# Side-chain preferences at the surface of a PadR family regulator

A surface that mixes exposed tyrosine rings, a proline-containing loop and charges of both signs poses a problem of complementarity. A binder must cover the nonpolar patches without stranding the charged groups between them. Here the surface belongs to a PadR family transcriptional regulator from Pseudonocardiaceae, and its partner is a helical minibinder of 70 residues.

Target sequence: MDTSQLLKGVLDLAVLAVLRTEDGYGYDVLRRLRAGGLDEVGDASVYGTLRRLYNAGLLTSYVVPSEEGPHRKYYSLNEPGRQRLAESGRTWRSFAHTLDDLLGVVA

Starting binder sequence: MTEEEREEMIERMIEIGRDIYGYEDPEEVRKLALEAIRLDPAADSYVGKPEEIVMFFANFLEEYEEAANQ

The two are predicted to dock like this:
């Protein structure tokens, strides 16, 4: 199992976490995920995740005009998105703890 | 923009349409890419800028899909 398979299970959580810090447009979110250590995430995965989260009612969006490039469509967490992040974060912490115990990381 | 630059940009847009939006017919995506370029007089400023090409075409396709659903 490679890193990309692990990422498929948690990409929603990672995108929500990035947007908690600051609103972002799609490529900005991609850059922030990579800067955080998720080097292998691709633009298709990030844009698909943003569309899925938006269609699920977890994000809002707005357009910012640009003088030097295309207009930017920013995404922002709404209240359901913040609730999903909190729930998913708790689930992840429980899963990671359980797996670390099984692997013997904490001795 | 040059013809070579236009073709490189279109090839990237075909990938975007296929990989992000599920448009599997490259000729259909090519027509949409040409229309997006025609409609935006600043399109040649995105040449060689992968993040701007993705943002540009993704925004166009979202508008196209919304219009088709109305």
């Amino acid at each position: 199992m490679d890193t990309s398979q692990l990422l498929k299970g948690v990409l929603d959580l990672a995108v929500l976490a990035v947007l908690r810090t600051e609103d972002g447009y799609g490529y900005d979110v991609l850059r922030r995920l990579r800067a955080g250590g998720l080097d292998e995430v691709g633009d298709a995965s990030v844009y698909g995740t943003l569309r899925r989260l938006y269609n699920a009612g977890l994000l809002t969006s707005y357009v910012v005009p640009s003088e030097e490039g295309p207009h930017r469509k920013y995404y922002s967490l709404n209240e359901p998105g913040r609730q999903r992040l909190a729930e998913s974060g708790r689930t992840w912490r429980s899963f990671a703890h359980t797996l670390d115990d099984l692997l013997g990381v904490v001795a | 923009m040059t013809e070579e630059e236009r073709e490189e940009m279109i090839e990237r847009m075909i990938e975007i349409g296929r990989d992000i939006y599920g448009y599997e017919d490259p000729e259909e995506v090519r027509k949409l890419a040409l229309e997006a370029i025609r409609l935006d007089p600043a399109a040649d400023s995105y040449v060689g800028k992968p993040e701007e090409i993705v943002m540009f075409f993704a925004n166009f396709l979202e508008e196209y899909e919304e219009a088709a659903n109305q």

All structures and effects on binding described here come from structure prediction, not from laboratory measurement. Each variant is built on and compared with the incumbent, the best design so far. Substitutions are always in the binder.

## The target's helical face and neighbouring loop

The first variant, Val54→Arg, replaces a helix 4 valine that rests against target Tyr47. It is disfavored by the calculation, and no reliable bound arrangement emerges. A long, charged side chain probably suits this aromatic neighbourhood poorly.

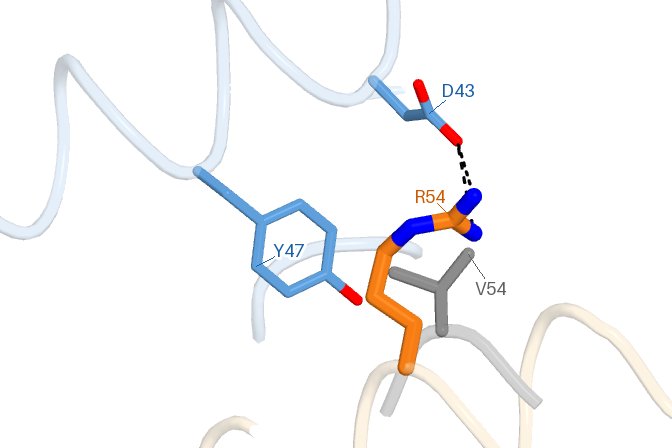
Val54→Arg near target Asp43 and Tyr47, with the old side chain gray, the new one orange and target residues blue. These views use one predicted model apiece and draw its polar contacts as dashes; the description keeps to bonds found in a majority of the models.

Asn59→Ser shortens a helix 4 residue that hydrogen-bonds to the backbone of target His71. The substitution is predicted to weaken binding. The binder cannot be placed with confidence, but serine may simply lack the reach this position needs.

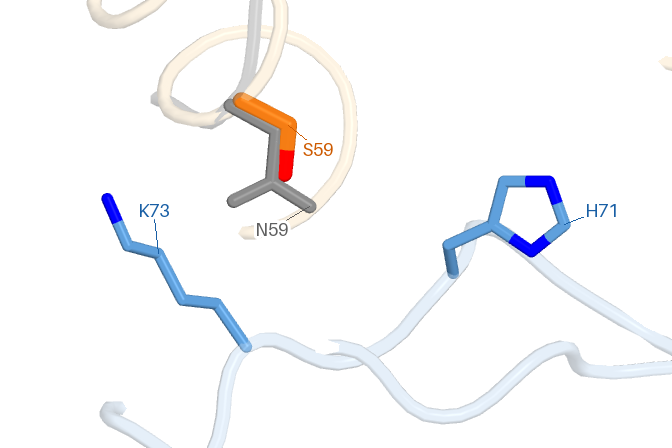
Asn59→Ser, overlaid on the earlier pose, with target His71 and Lys73.

In helix 1, Tyr21→Glu removes a ring that lies against target Arg51. The calculation disfavors it and leaves the complex uncertain. Although glutamate could in principle pair with arginine, the result suggests that a broad aromatic face serves better here.

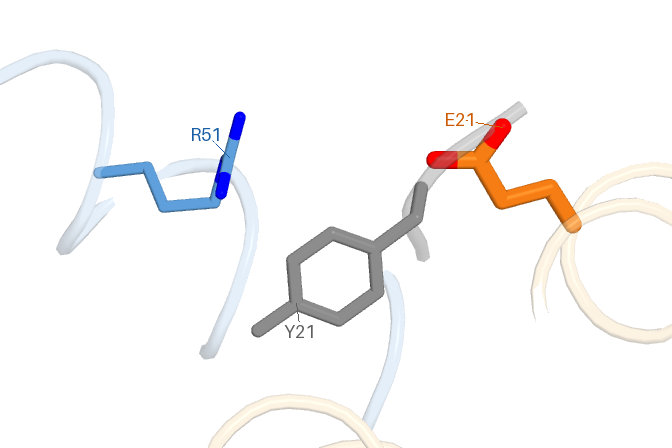
Tyr21→Glu, overlaid on the earlier pose, with target Arg51.

Glu52→Tyr alters a helix 4 residue in contact with Pro70 of the target loop. This variant is strongly favored by the calculation and becomes the incumbent. The tyrosine extends across target Glu68, Gly69 and Pro70. Aromatic rings stack well on proline and on the backbone that glycine leaves exposed, which likely explains the gain.

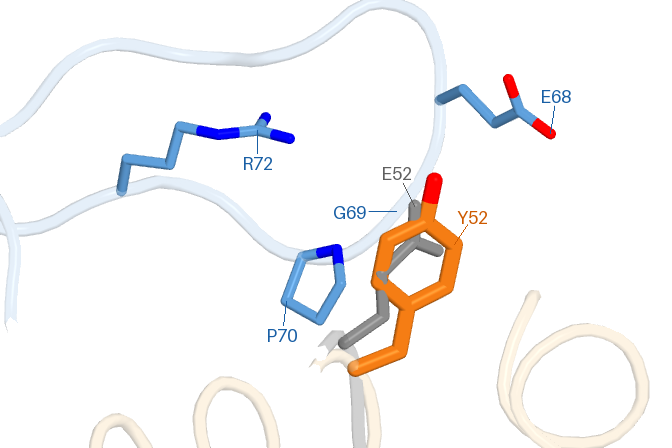
Glu52→Tyr with target Glu68, Gly69, Pro70 and Arg72.

Val54→Met returns to the valine beside target Tyr47. It is predicted to strengthen binding and is carried forward. Methionine keeps that contact and also reaches target Tyr27 and Asp43. Given the arginine result, extra length appears useful when the side chain is nonpolar.

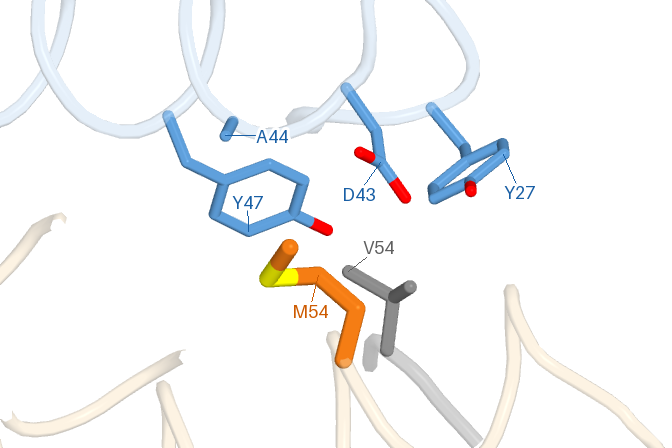
Val54→Met with target Tyr27, Asp43, Ala44 and Tyr47.

## Charged groups and their surroundings

The next variant combines Arg12→Leu in helix 1 with Pro50→Leu in helix 4. The arginine forms a salt bridge with target Asp43, whereas the proline only grazes target Tyr27. Together the substitutions are predicted to weaken binding greatly, and no dependable pose results. Loss of the ion pair is a plausible cause, but it cannot be separated from the effect of replacing a rigid proline.

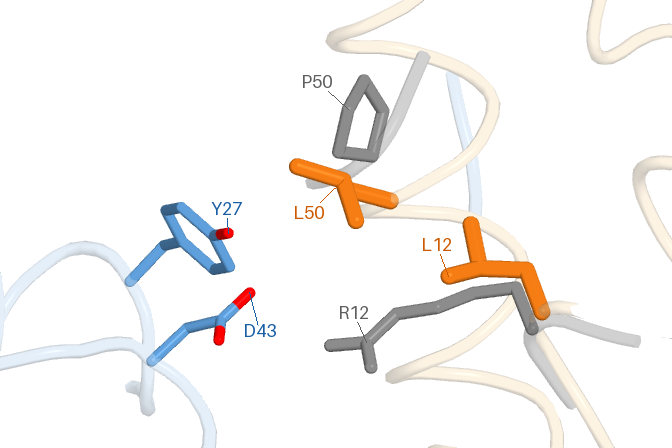
Arg12→Leu and Pro50→Leu, overlaid on the earlier pose, with target Tyr27 and Asp43.

Glu62→Asp shortens a helix 4 side chain that pairs with target Lys73 and hydrogen-bonds to target Tyr75. The calculation favors it, so Asp62 joins the incumbent. The salt bridge persists, while the hydrogen bond is absent from this model. A less flexible acid might pay a smaller price for being held in place, though the contacts alone do not explain the gain.

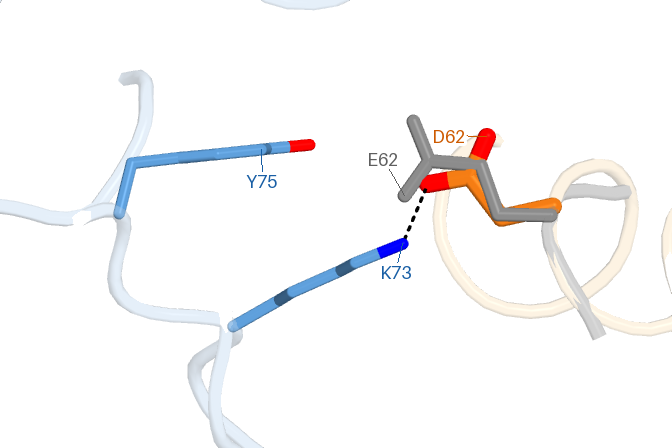
Glu62→Asp with target Lys73 and Tyr75.

Ile20→Ala and Asn59→Arg are made together. The helix 1 isoleucine touches target Ala44 and Tyr47, and the asparagine lies against target His71 and hydrogen-bonds to it. The pair is predicted to strengthen binding, and both substitutions are retained. Ala20 touches only target Ala44, while Arg59 stretches along target Val63 and His71.

Elsewhere, binder Arg12 gains a hydrogen bond to target Tyr27, and the backbone of binder Tyr21 gains one to target Arg51. Binder Met55 exchanges target Arg72 for Tyr27, and binder Glu51 loses its salt bridge to target Arg31. The interface seems to settle differently, and neither substitution can be credited alone.

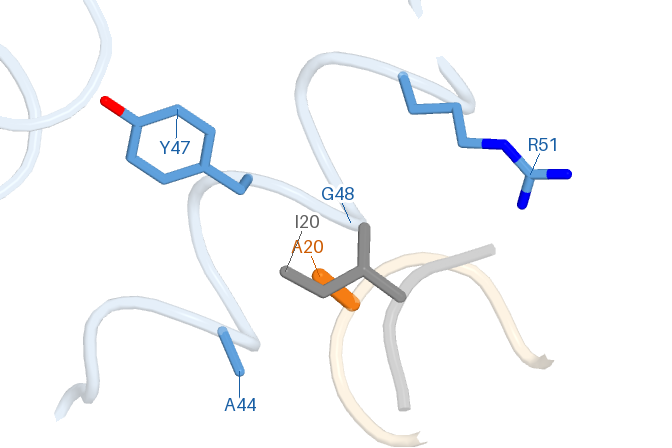
Ile20→Ala with target Ala44, Tyr47, Gly48 and Arg51.

Asp19→Lys reverses a helix 1 charge that only skims target Ala44. Predicted binding is essentially unchanged, and the incumbent stays. The lysine is equally peripheral, which probably explains the indifference. Binder Met55 regains target Arg72, and the hydrogen bond from binder Arg12 to target Tyr27 disappears, suggesting that this bond is not decisive.

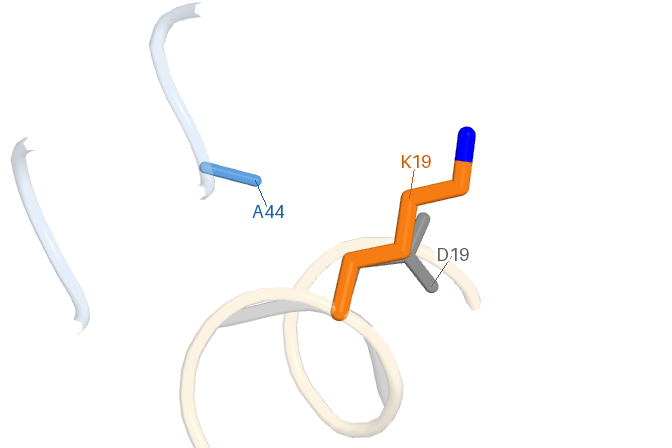
Asp19→Lys with target Ala44.

## Helix 4 and the binder's flanking contacts

Ala58→Tyr and Glu65→Asp jointly alter helix 4, where the alanine sits against target Tyr47 and the glutamate pairs with target Arg51. The variant is strongly disfavored by the calculation. Tyr58 contacts target Asp43 and Tyr47 and hydrogen-bonds to Asp43 and the Ala44 backbone, but Asp65 finds no steady partner. Binder Arg12 and Tyr21 lose their hydrogen bonds to target Tyr27 and Arg51, and binder Arg59 leaves target His71. The shorter acid, the bulkier ring or both may be responsible.

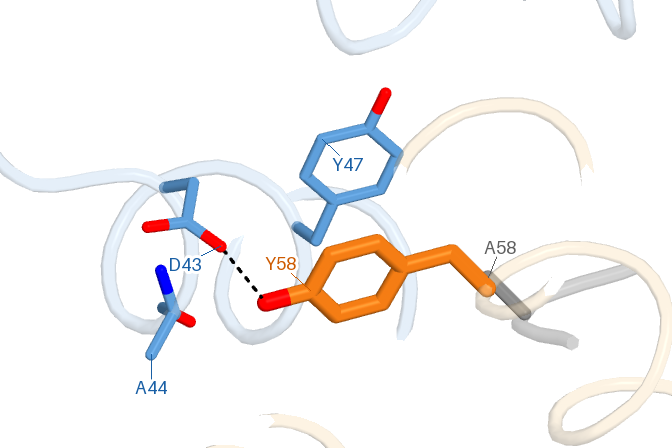
Ala58→Tyr with target Asp43, Ala44 and Tyr47.

Another pair, Tyr23→Ser and Tyr46→Phe, changes a loop residue that brushes target Arg51 and a helix 3 residue that covers target Gly69 and Pro70. Binding is predicted to weaken sharply, with no trustworthy model of the complex. The cause could be the missing ring at position 23 or the missing hydroxyl at 46, perhaps acting through the binder's own fold.

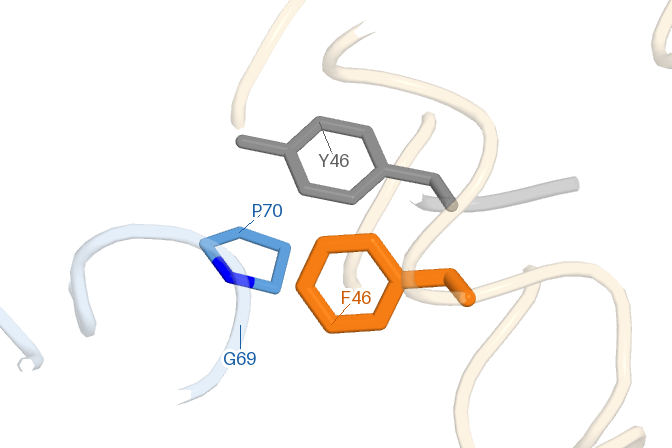
Tyr46→Phe, overlaid on the earlier pose, with target Gly69 and Pro70.

Arg59→Tyr puts a ring where the arginine runs along target Val63 and His71. The calculation strongly disfavors it. The binder shifts, and the tyrosine scarcely reaches His71. Binder Met55 loses target Tyr25, binder Arg12 loses its bond to target Tyr27, and binder Asp62 loses a hydrogen bond to target Tyr75 that the incumbent has recovered. A rigid ring apparently cannot follow the arginine's path.

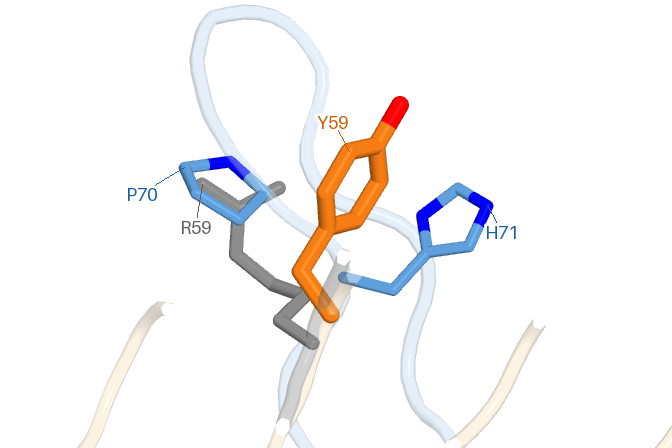
Arg59→Tyr with target Pro70 and His71, the old binder overlaid on the new pose.

Glu65→Tyr replaces the acidic partner of target Arg51 and is predicted to weaken binding greatly. The tyrosine makes only glancing contact with that arginine. The hydrogen bonds of binder Arg12 and Tyr21 are lost again, binder Met54 leaves target Tyr27, and binder Met55 regains target Arg72. A ring seems unable to stand in for the salt bridge.

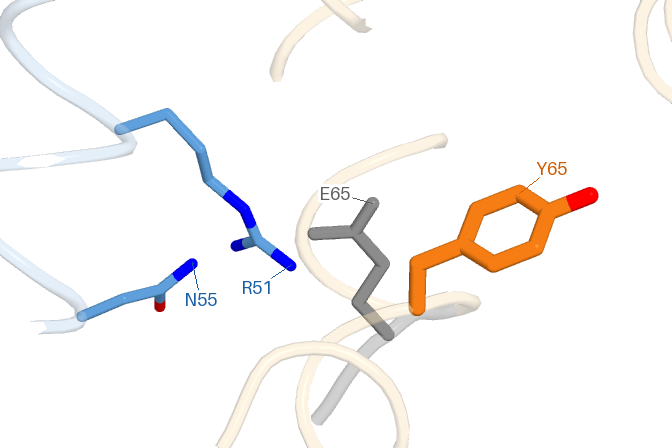
Glu65→Tyr with target Arg51 and Asn55.

Arg59→Phe exchanges the arginine beside target Val63 and His71 for a wholly nonpolar ring. It is strongly disfavored by the calculation, which finds no convincing placement for the binder. Taken with the tyrosine result, this points to ring shape or lost charge as the difficulty, more than the hydroxyl.

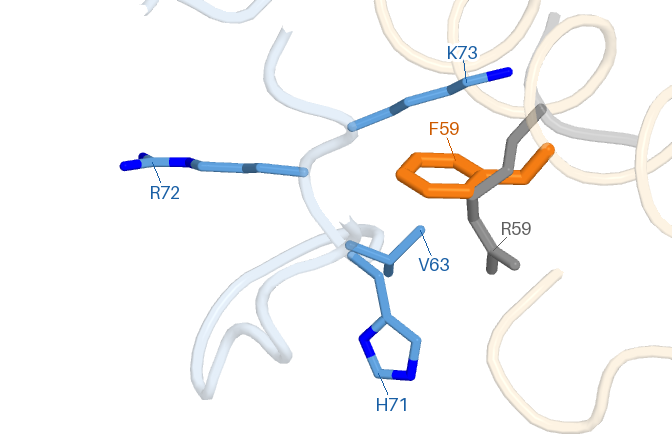
Arg59→Phe, overlaid on the earlier pose, with target Val63, His71, Arg72 and Lys73.

Glu65→Arg reverses the charge paired with target Arg51. The substitution is predicted to weaken binding. Positive charges now sit close together, and the hydrogen bond from Arg51 moves from the backbone of binder Tyr21 to that of Ala20. The lost salt bridge is the likely common cost at position 65, although the contacts do not clearly explain why tyrosine fares worse than arginine.

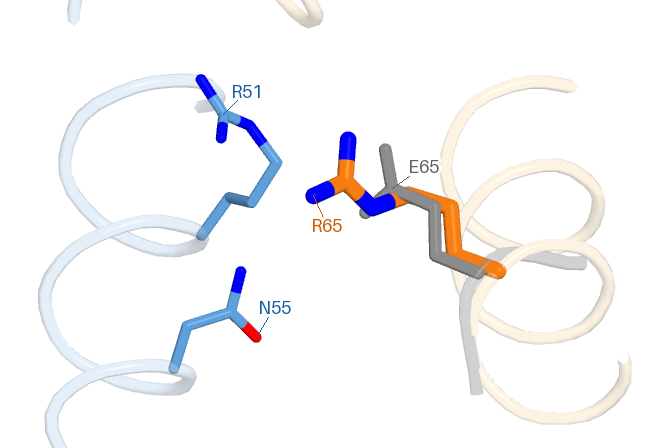
Glu65→Arg with target Arg51 and Asn55.

Met54→Glu introduces an acid where methionine nestles among target Tyr27, Asp43 and Tyr47. The calculation strongly disfavors it. Glutamate still touches Asp43 and Tyr47, but Tyr27 loses both this contact and its hydrogen bond with binder Arg12. Repulsion from the nearby Asp43 carboxylate probably adds to the cost of placing a charge here.

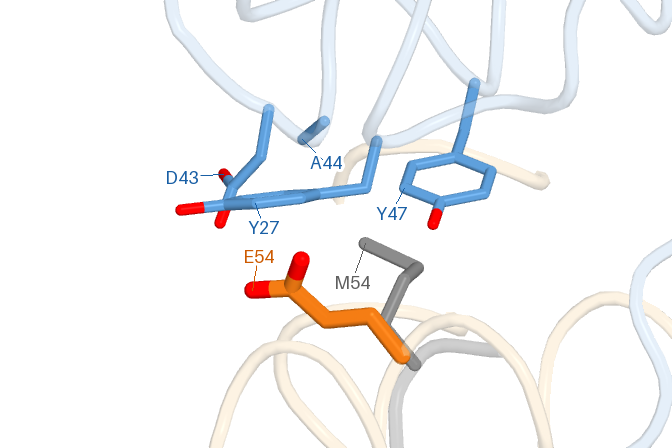
Met54→Glu with target Tyr27, Asp43, Ala44 and Tyr47.

## The interface as a whole

The best design of the series carries Ile20→Ala, Glu52→Tyr, Val54→Met, Asn59→Arg and Glu62→Asp. It is strongly favored over the starting binder by the calculation, and its interface is modelled with confidence.

Its sequence: MTEEEREEMIERMIEIGRDAYGYEDPEEVRKLALEAIRLDPAADSYVGKPEYIMMFFARFLDEYEEAANQ

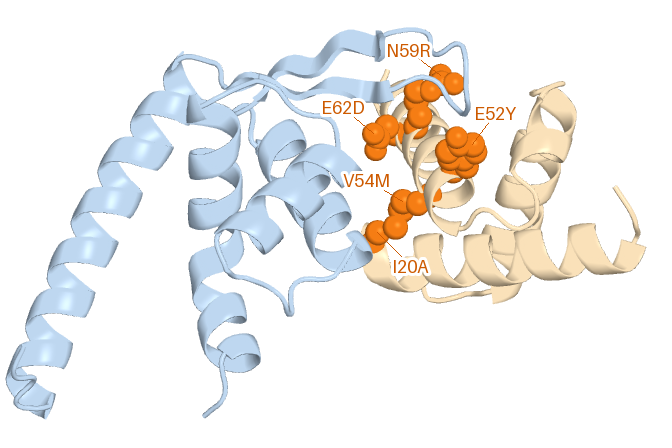
The final complex, with the target pale blue, the binder pale orange and side chains that differ from the start as orange spheres.

The predictions favor an interface carried mainly by binder helix 4. An aromatic ring at 52 covers target Gly69 and Pro70, supported by binder Tyr46, Met55 and Phe56, and in the final model also hydrogen-bonds to target Glu68. A flexible nonpolar side chain at 54 spans target Tyr27 and Tyr47. Arginine suits 59, though its gain is seen only alongside alanine at 20. Aspartate at 62 and glutamate at 65 meet target Lys73 and Arg51. On helix 1, the favored designs keep Tyr21 against target Arg51 and Arg12 paired with target Asp43.

The predictions argue against a charge of either sign at 54, serine or an aromatic ring at 59, glutamate at 21, and removal of the acid at 65. The paired substitutions at 12 and 50, at 58 and 65, and at 23 and 46 are also strongly disfavored, although their individual costs remain unresolved.